# Reading a nanobody interface on an acyl carrier protein

The target was an acyl carrier protein from Actinomycetes: MSAASGRPLDRREFADLVRDEIGIDVTEAELDLPFDALTGWDSVHLLSLLVLLEKETGRPLSLPDFLDAGSLAAVHETATR

The starting binder was a nanobody (VHH) of 123 residues: EVQLLESGGGEVQPGGSLRLSCAASGFTVSDSSLSWYRQAPGKQREWVSTILSDGEAHYAESVKGRFTISRDNAKNTLYLQMSSLRAEDTAVYYCAKRNDRSGGPFGGGSYYWGQGTLVTVKP

This is the structural model for those sequences.
């Protein structure tokens, strides 16, 4: 399902997306945890999340742009700025 | 500009305690998520603990129950209270703040880091 056209995905919506579509249970505040602190997080989840974010934002996303992201918050900021 | 200055490291016997401090400037500690990491010689930097902006504390399994992260908003300072120290806790300890420019034009530093403070647990 795509986000509404032309409107950026906010942090709360992003946290909901991760929980509902990726299956990693996080609150909006927990987006700032390092990936090492996320129970169940696997590097394969990043690929799935990027595919989903391309659909939601309508923009191509490139994996190298996210390799230095230390948290889901950093992924969100990179994808939506 | 963001600066992080760690202190409080030293030598301690097994079972002992230390409190590490991280004096912050350039931002307000209560508005940020702040972390402690550590790096033993020849090993990769390892996450230890995070305090979120809402005050929730999270810990690596290896330190849970022995370490307590906290902050003093009046002093703009992050703390790590370490107790029941073991030889495997020997490392340089760093405080860290997430760098919001992940993936920027200069490459990705995901965190601002302090200089570190050495903790040595002697046998």
């Amino acid at each position: 399902m795509s986000a509404a056209s032309g409107r950026p995905l906010d942090r709360r919506e992003f946290a909901d997306l991760v929980r509902d579509e990726i299956g990693i249970d996080v609150t909006e505040a927990e987006l700032d945890l390092p990936f090492d602190a996320l129970t169940g997080w696997d590097s394969v989840h990043l690929l799935s999340l990027l595919v989903l974010l391309e659909k939601e934002t309508g923009r191509p996303l490139s994996l190298p742009d996210f390799l230095d992201a230390g948290s889901l918050a950093a992924v969100h900021e990179t994808a939506t700025r | 500009e963001v600066q992080l200055l760690e202190s409080g490291g030293g030598e301690v016997q097994p079972g002992g305690s230390l409190r590490l401090s991280c004096a912050a400037s350039g931002f307000t500690v209560s508005d940020s998520s702040l972390s402690w990491y550590r790096q033993a010689p020849g090993k990769q930097r390892e996450w230890v603990s995070t305090i979120l902006s809402d005050g929730e504390a999270h810990y690596a399994e290896s330190v849970k129950g022995r370490f307590t992260i906290s902050r003093d908003n009046a002093k703009n300072t992050l703390y790590l209270q370490m107790s029941s120290l073991r030889a495997e806790d020997t490392a340089v300890y760093y405080c860290a703040k997430r760098n919001d420019r992940s993936g920027g034009p200069f490459g990705g530093g995901s965190y601002y880091w302090g200089q570190g403070t050495l903790v040595t647990v002697k046998p």

The site was an acidic stretch of helices and loops surrounding the target's nonpolar L33 and P34. The binder's framework residue W47 lay against target P34, D36 and A37. From CDR2, T50 covered target L33 and P34, H58 met L33, and L52 rested on A29, E30, D32 and L33. From CDR3, R98 formed salt bridges with target D32 and E77, and S102 made a backbone hydrogen bond to target R81. Like charges also met, with binder E56 near target E30 and binder R98 near target R11.

Numbering runs sequentially along each chain and follows no antibody scheme. Nothing was assayed: all structures and effects on binding were a model's predictions. Each variant was made from the best design so far, the incumbent, and compared with it.

## The CDR loops around target D32, P34 and E77

The first mutation was S33G, in CDR1, and the binder's predicted hold on the target became looser. Serine had only grazed target D32, yet with glycine the model could not place the binder confidently. The hydroxyl may have mattered more than its light contact suggested, or glycine may have made the loop too flexible. S33 was kept.

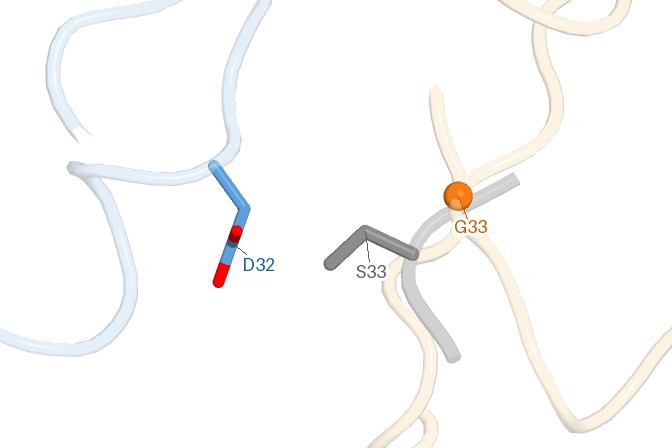
S33G is shown beside target D32, with the old side chain in gray, the new one in orange and target residues in blue. Dashes in these pictures mark polar contacts in a single prediction; the text counts only contacts that most of the models share.

With D100K, in CDR3, predicted engagement with the target remained steady. Lysine might seem a natural partner for target E77, but it only brushed that residue, as aspartate had, and the backbone hydrogen bond from binder S102 to target R81 was lost. The charge reversal created no salt bridge and was not carried forward.

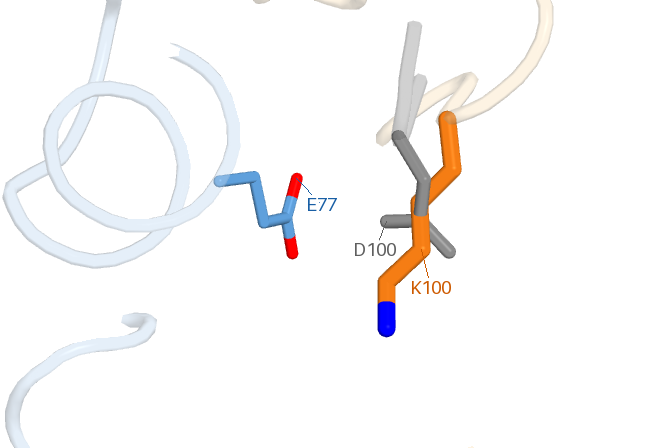
D100K is shown with target E77.

Introduced together into CDR2 of the incumbent, T50Y and D54V produced a loss in predicted binding. T50 had sat against target L33 and P34, while D54 had scarcely reached target A29, and the variant had no reliable pose. A tyrosine ring may have been too large for the threonine's space, but neither mutation was tested alone. Both were dropped.

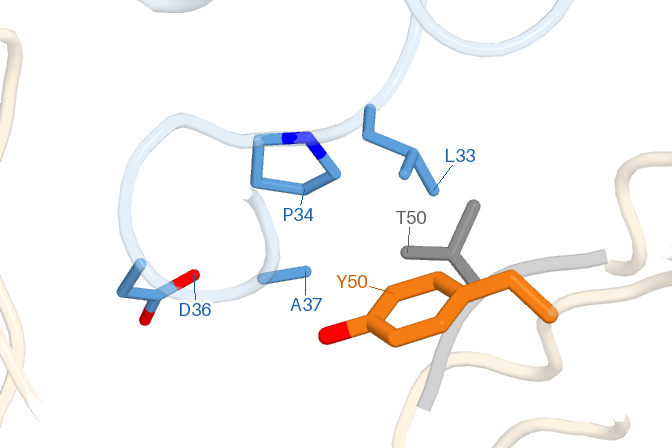
T50Y is shown with target L33, P34, D36 and A37.

The CDR3 mutation S110H roughly matched the incumbent in predicted binding. Serine had lightly touched target D68 and G70, whereas histidine found no lasting partner. The pose shifted, taking binder W47 off target P34 and breaking the bond from binder S102 to target R81. The contacts did not explain why these losses cost so little, and the incumbent stayed.

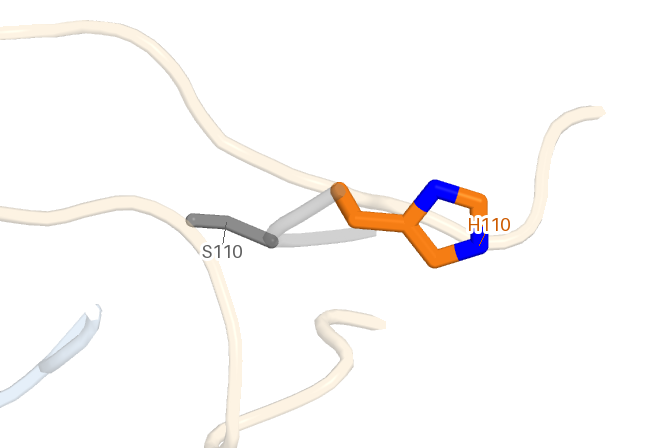
S110H is shown with the old binder laid onto the new pose and no target residue near enough to draw.

The variant combining D100K and S102L in CDR3 was predicted to bind about as tightly as the incumbent. Lysine again only skimmed target E77. Position 102 gave up its backbone hydrogen bond to target R81, and the leucine leaned on target E77 instead. This looked like an even trade, and neither mutation was retained.

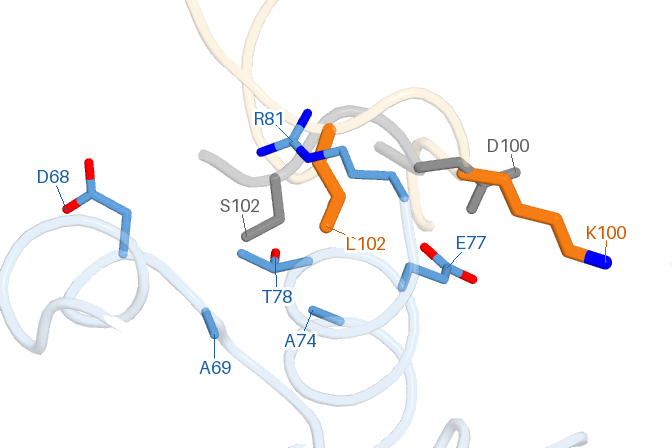
S102L and D100K are shown with target D68, A69, A74, E77, T78 and R81.

Next came S33Y in CDR1, and the modelled hold on the target loosened. Serine's light touch on target D32 gave way to a complex that could not be positioned with confidence. Since both removing and enlarging the side chain had hurt, the position seemed to need something small but more than glycine. Serine stayed.

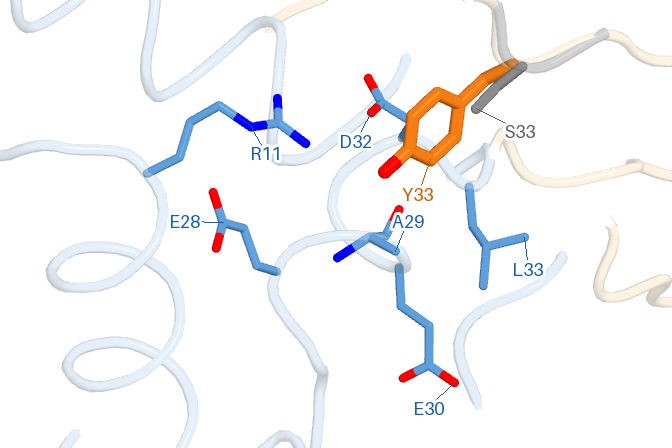
S33Y is overlaid on the earlier design's pose, near target R11, E28, A29, E30, D32 and L33.

The S35T variant's engagement with the target was predicted to stay level. Serine and threonine at this CDR1 position both made only glancing contact with target P34, and the bond between binder S102 and target R81 disappeared. The extra methyl group was apparently tolerated without adding useful packing, and it was not adopted.

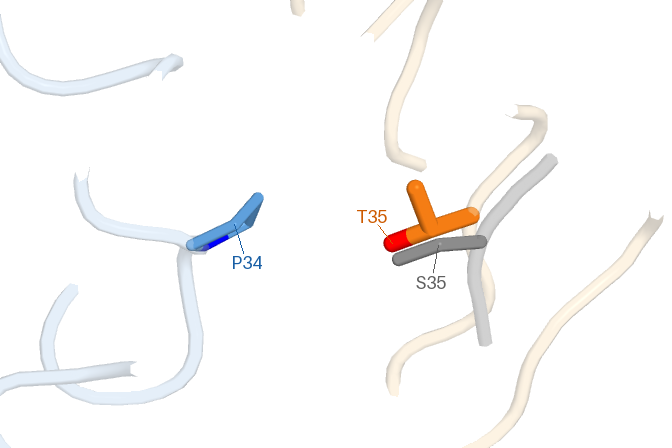
S35T is shown beside target P34.

## The CDR2 face and the middle of CDR3

Placed in the incumbent's CDR2, L52V reduced predicted binding. Leucine had stretched across target A29, E30, D32 and L33, while the valine variant yielded no trustworthy pose. Valine is also hydrophobic, but it is shorter and branches closer to the backbone, so it probably could not cover the same patch. L52 was kept.

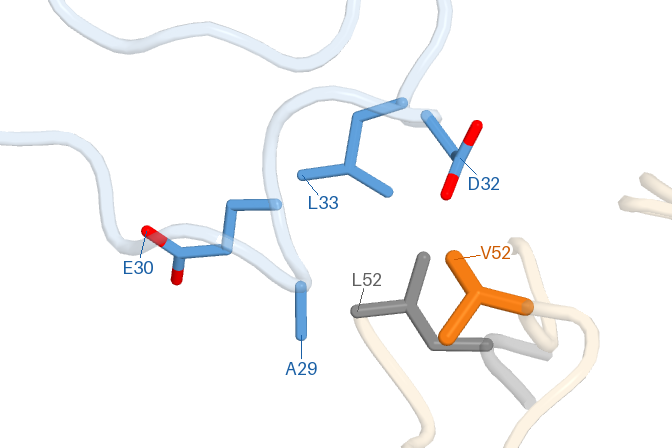
L52V is shown with target A29, E30, D32 and L33.

The CDR3 mutation F106G outperformed the incumbent in predicted binding. Phenylalanine had made no consistent contact, whereas glycine came just within reach of target D65 and D68, and binder S102 lost its bond to target R81. Such faint contacts hardly explained the gain. Removing an unused ring, or freeing the backbone, may have let the loop settle better. F106G was carried forward.

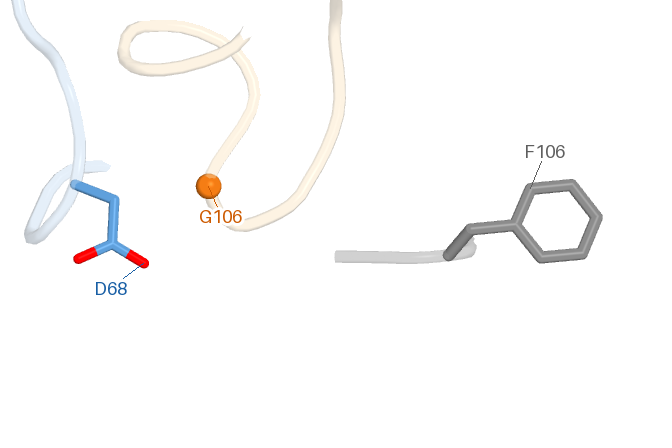
F106G is shown near target D68, with the old binder laid onto the new pose.

The L52M variant was predicted to bind far less tightly than the new incumbent. In place of leucine's CDR2 contacts with target A29, E30, D32 and L33, there was no dependable arrangement. Methionine is similar in size but unbranched and more flexible. Together with valine, it suggested that this patch needed leucine's shape as well as its nonpolar character. Leucine remained.

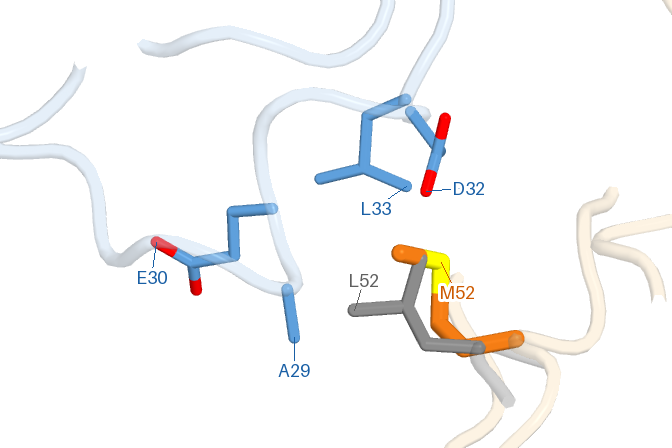
L52M is shown with target A29, E30, D32 and L33.

The next mutation, G103L in CDR3, left the computed hold neither tighter nor looser. Glycine had only brushed target R81, while leucine settled against target A74 and E77. Added contact thus brought no clear advantage, perhaps because the loop paid for it in backbone freedom. The mutation was set aside.

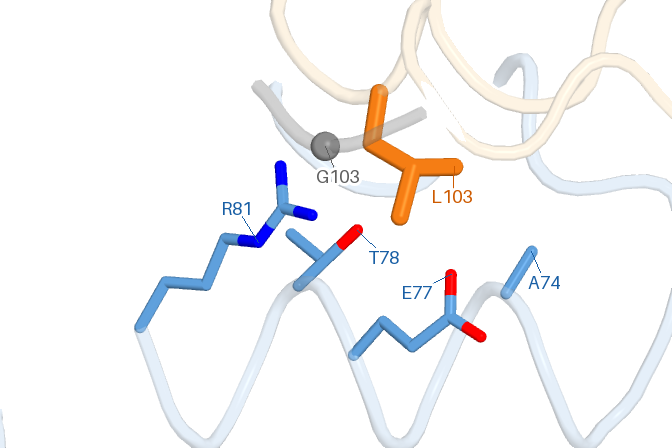
G103L is shown with target A74, E77, T78 and R81.

## The edge along target A29 and D32

With S33D in CDR1, predicted engagement faded. Serine had lain just within reach of target D32, and the aspartate variant could not be placed reliably. Repulsion between carboxylates was plausible, but uncharged glycine and tyrosine had also hurt, so a preference for serine's size and hydroxyl was the broader inference. S33 again stayed.

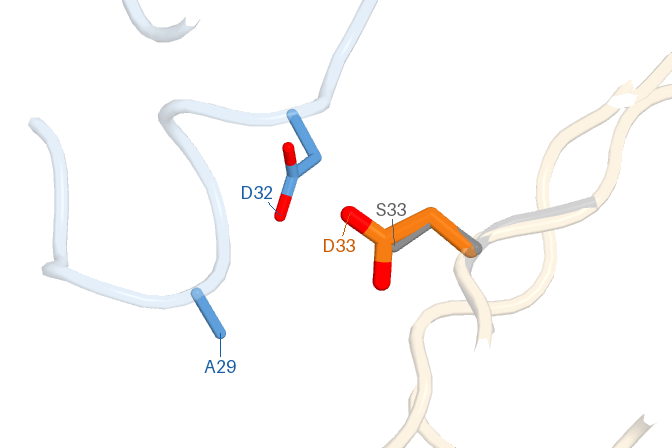
S33D is overlaid on the earlier design's pose, beside target A29 and D32.

Introduced into the incumbent, the CDR2 mutation D54T produced a gain in predicted binding. Both side chains merely grazed target A29, so contacts did not account for it. Shedding a negative charge near an acidic surface may have helped. D54V had removed that charge too, but its companion T50Y could have masked any benefit. D54T joined F106G in the incumbent.

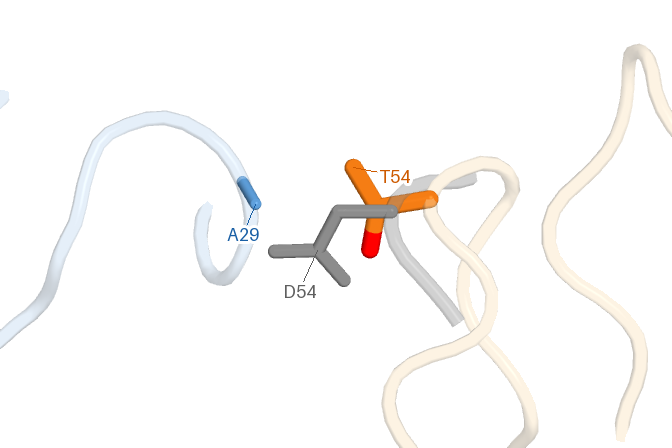
D54T is shown beside target A29.

## The surface from target D32 to S71 and A74

The CDR3 pair D100Y and G103R fell far below the incumbent in predicted binding. Neither original residue had a stable target contact in this incumbent, and the variant had no convincing pose. Larger side chains might have crowded the loop, although this variant alone could not show which was responsible. Both mutations were discarded.

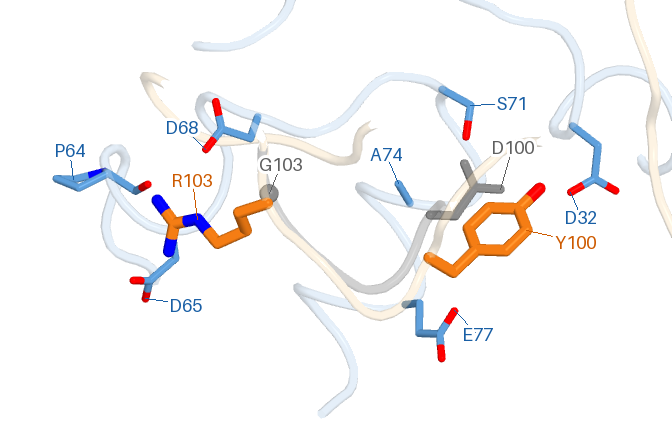
D100Y and G103R are overlaid on the earlier design's pose, with target D32, P64, D65, D68, S71, A74 and E77.

The variant with D100Y alone was predicted to bind far less tightly than the incumbent. Aspartate had no lasting contact to lose, yet with tyrosine the binder's placement again became uncertain. D100Y was therefore enough for a large loss without G103R, possibly because this version of CDR3 could not accommodate the ring. The incumbent was unchanged.

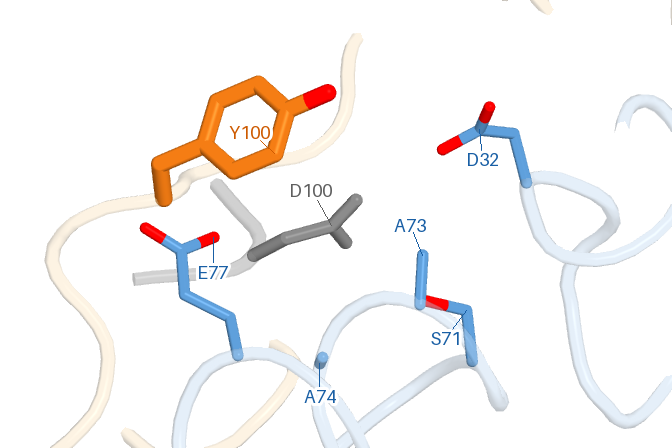
D100Y is overlaid on the earlier design's pose, with target D32, S71, A73, A74 and E77.

Next came R98Q with P105S, both in CDR3, and the predicted hold tightened. By this stage R98 lay against target S71 and hydrogen-bonded to it, without its original salt bridges. Glutamine only lightly touched target D32, L33, P34 and S71, while binder S33 gained packing against target D32. Position 105 had no steady contact before or after. A shorter residue at 98 may have let CDR1 approach, or losing proline may have relaxed CDR3. Their effects could not be separated, and both were carried forward.

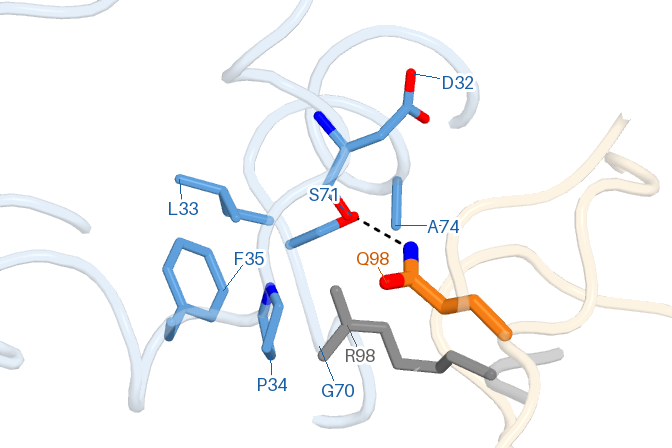
R98Q is shown with target D32, L33, P34, F35, G70, S71 and A74.

With S33E in CDR1 and L52R in CDR2, predicted engagement faded sharply. In the incumbent, S33 rested on target D32 and hydrogen-bonded to its backbone, and L52 covered target A29, E30, D32 and L33. The variant gave no credible pose. Although arginine complemented the site's charge, long charged side chains probably suited neither closely fitted position. The loss could not be apportioned, and both were dropped.

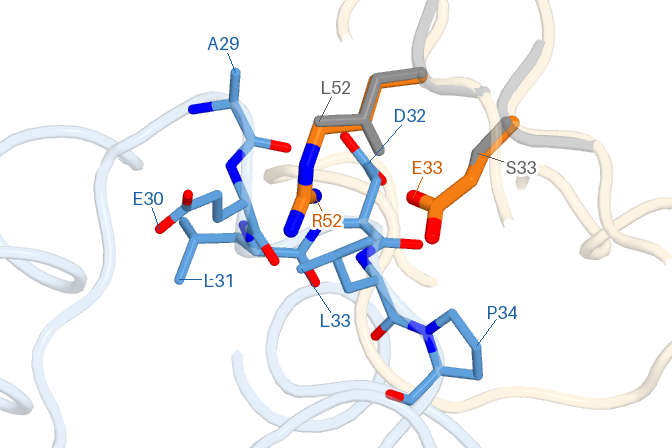
L52R and S33E are overlaid on the earlier design's pose, along target A29 through P34.

Introduced into the incumbent's CDR3, D100Y and Y111F produced a gain in predicted binding. Where aspartate had only skimmed target E77, Y100 hydrogen-bonded to target D32 and lay against A73 and A74, a setting suited to a hydroxyl on an aromatic ring. Position 111 lost its hydroxyl but stayed against target P34. Both mutations were kept.

D100Y had earlier been strongly unfavorable, so its effect appeared to depend on its neighbors. Replacing R98 may have made room for the ring, but P105S and Y111F were also new since then, and no variant isolated the cause.

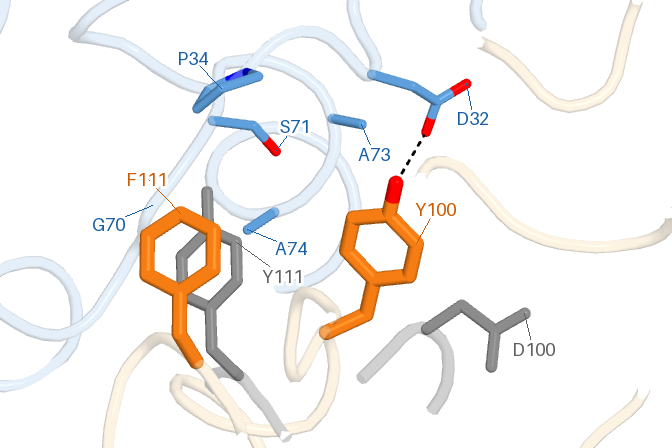
D100Y and Y111F are shown with target D32, P34, G70, S71, A73 and A74.

## The whole interface

The best design overall carried D54T, R98Q, D100Y, P105S, F106G and Y111F: EVQLLESGGGEVQPGGSLRLSCAASGFTVSDSSLSWYRQAPGKQREWVSTILSTGEAHYAESVKGRFTISRDNAKNTLYLQMSSLRAEDTAVYYCAKQNYRSGGSGGGGSFYWGQGTLVTVKP

Its predicted binding was far better than that of the starting design, and its interface was modelled with confidence.

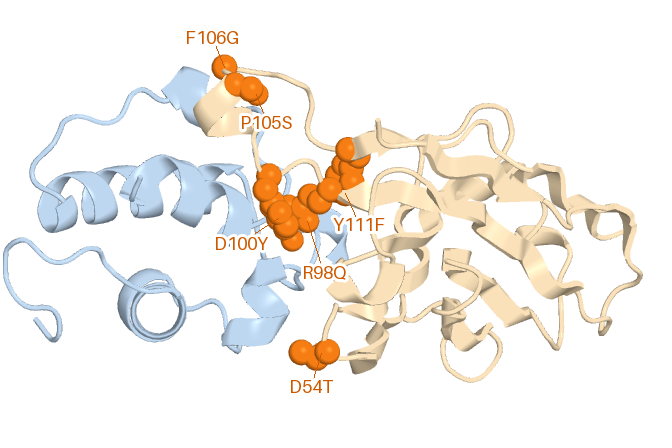
The final complex is shown with the target in pale blue, the binder in pale orange and the side chains that differ from the start as orange spheres.

The predictions favored close, shape-matched packing around target L33 and P34. Binder T50 covered both, L52 spanned target A29, D32 and L33, H58 met target E30 and L33, and F111 lay on target P34. Framework aromatics extended this face, with W47 on target D36 and A37 and Y37 hydrogen-bonded to D36. In CDR3, S102 rested against target D68.

Although the site was acidic, the favored design met target D32 with neutral hydrogen-bonding groups. Binder S33 and Q98 bonded to its backbone, Q98 also bonded to target S71, and Y100 bonded to D32 while covering target A73 and A74. Away from these contacts, the predictions preferred threonine to aspartate at binder position 54 and glycine to phenylalanine at 106. Binder E56 remained near target E30, a possible repulsion that no variant tested.

The predictions argued against replacing the binder's small, polar S33 or its branched L52, even conservatively, and against T50Y paired with D54V. They offered no reward for lysine at 100 or extra leucine packing at 102 or 103. Tyrosine at 100 was favored only in the company of Q98, S105 and F111, so those residues are best carried as a set.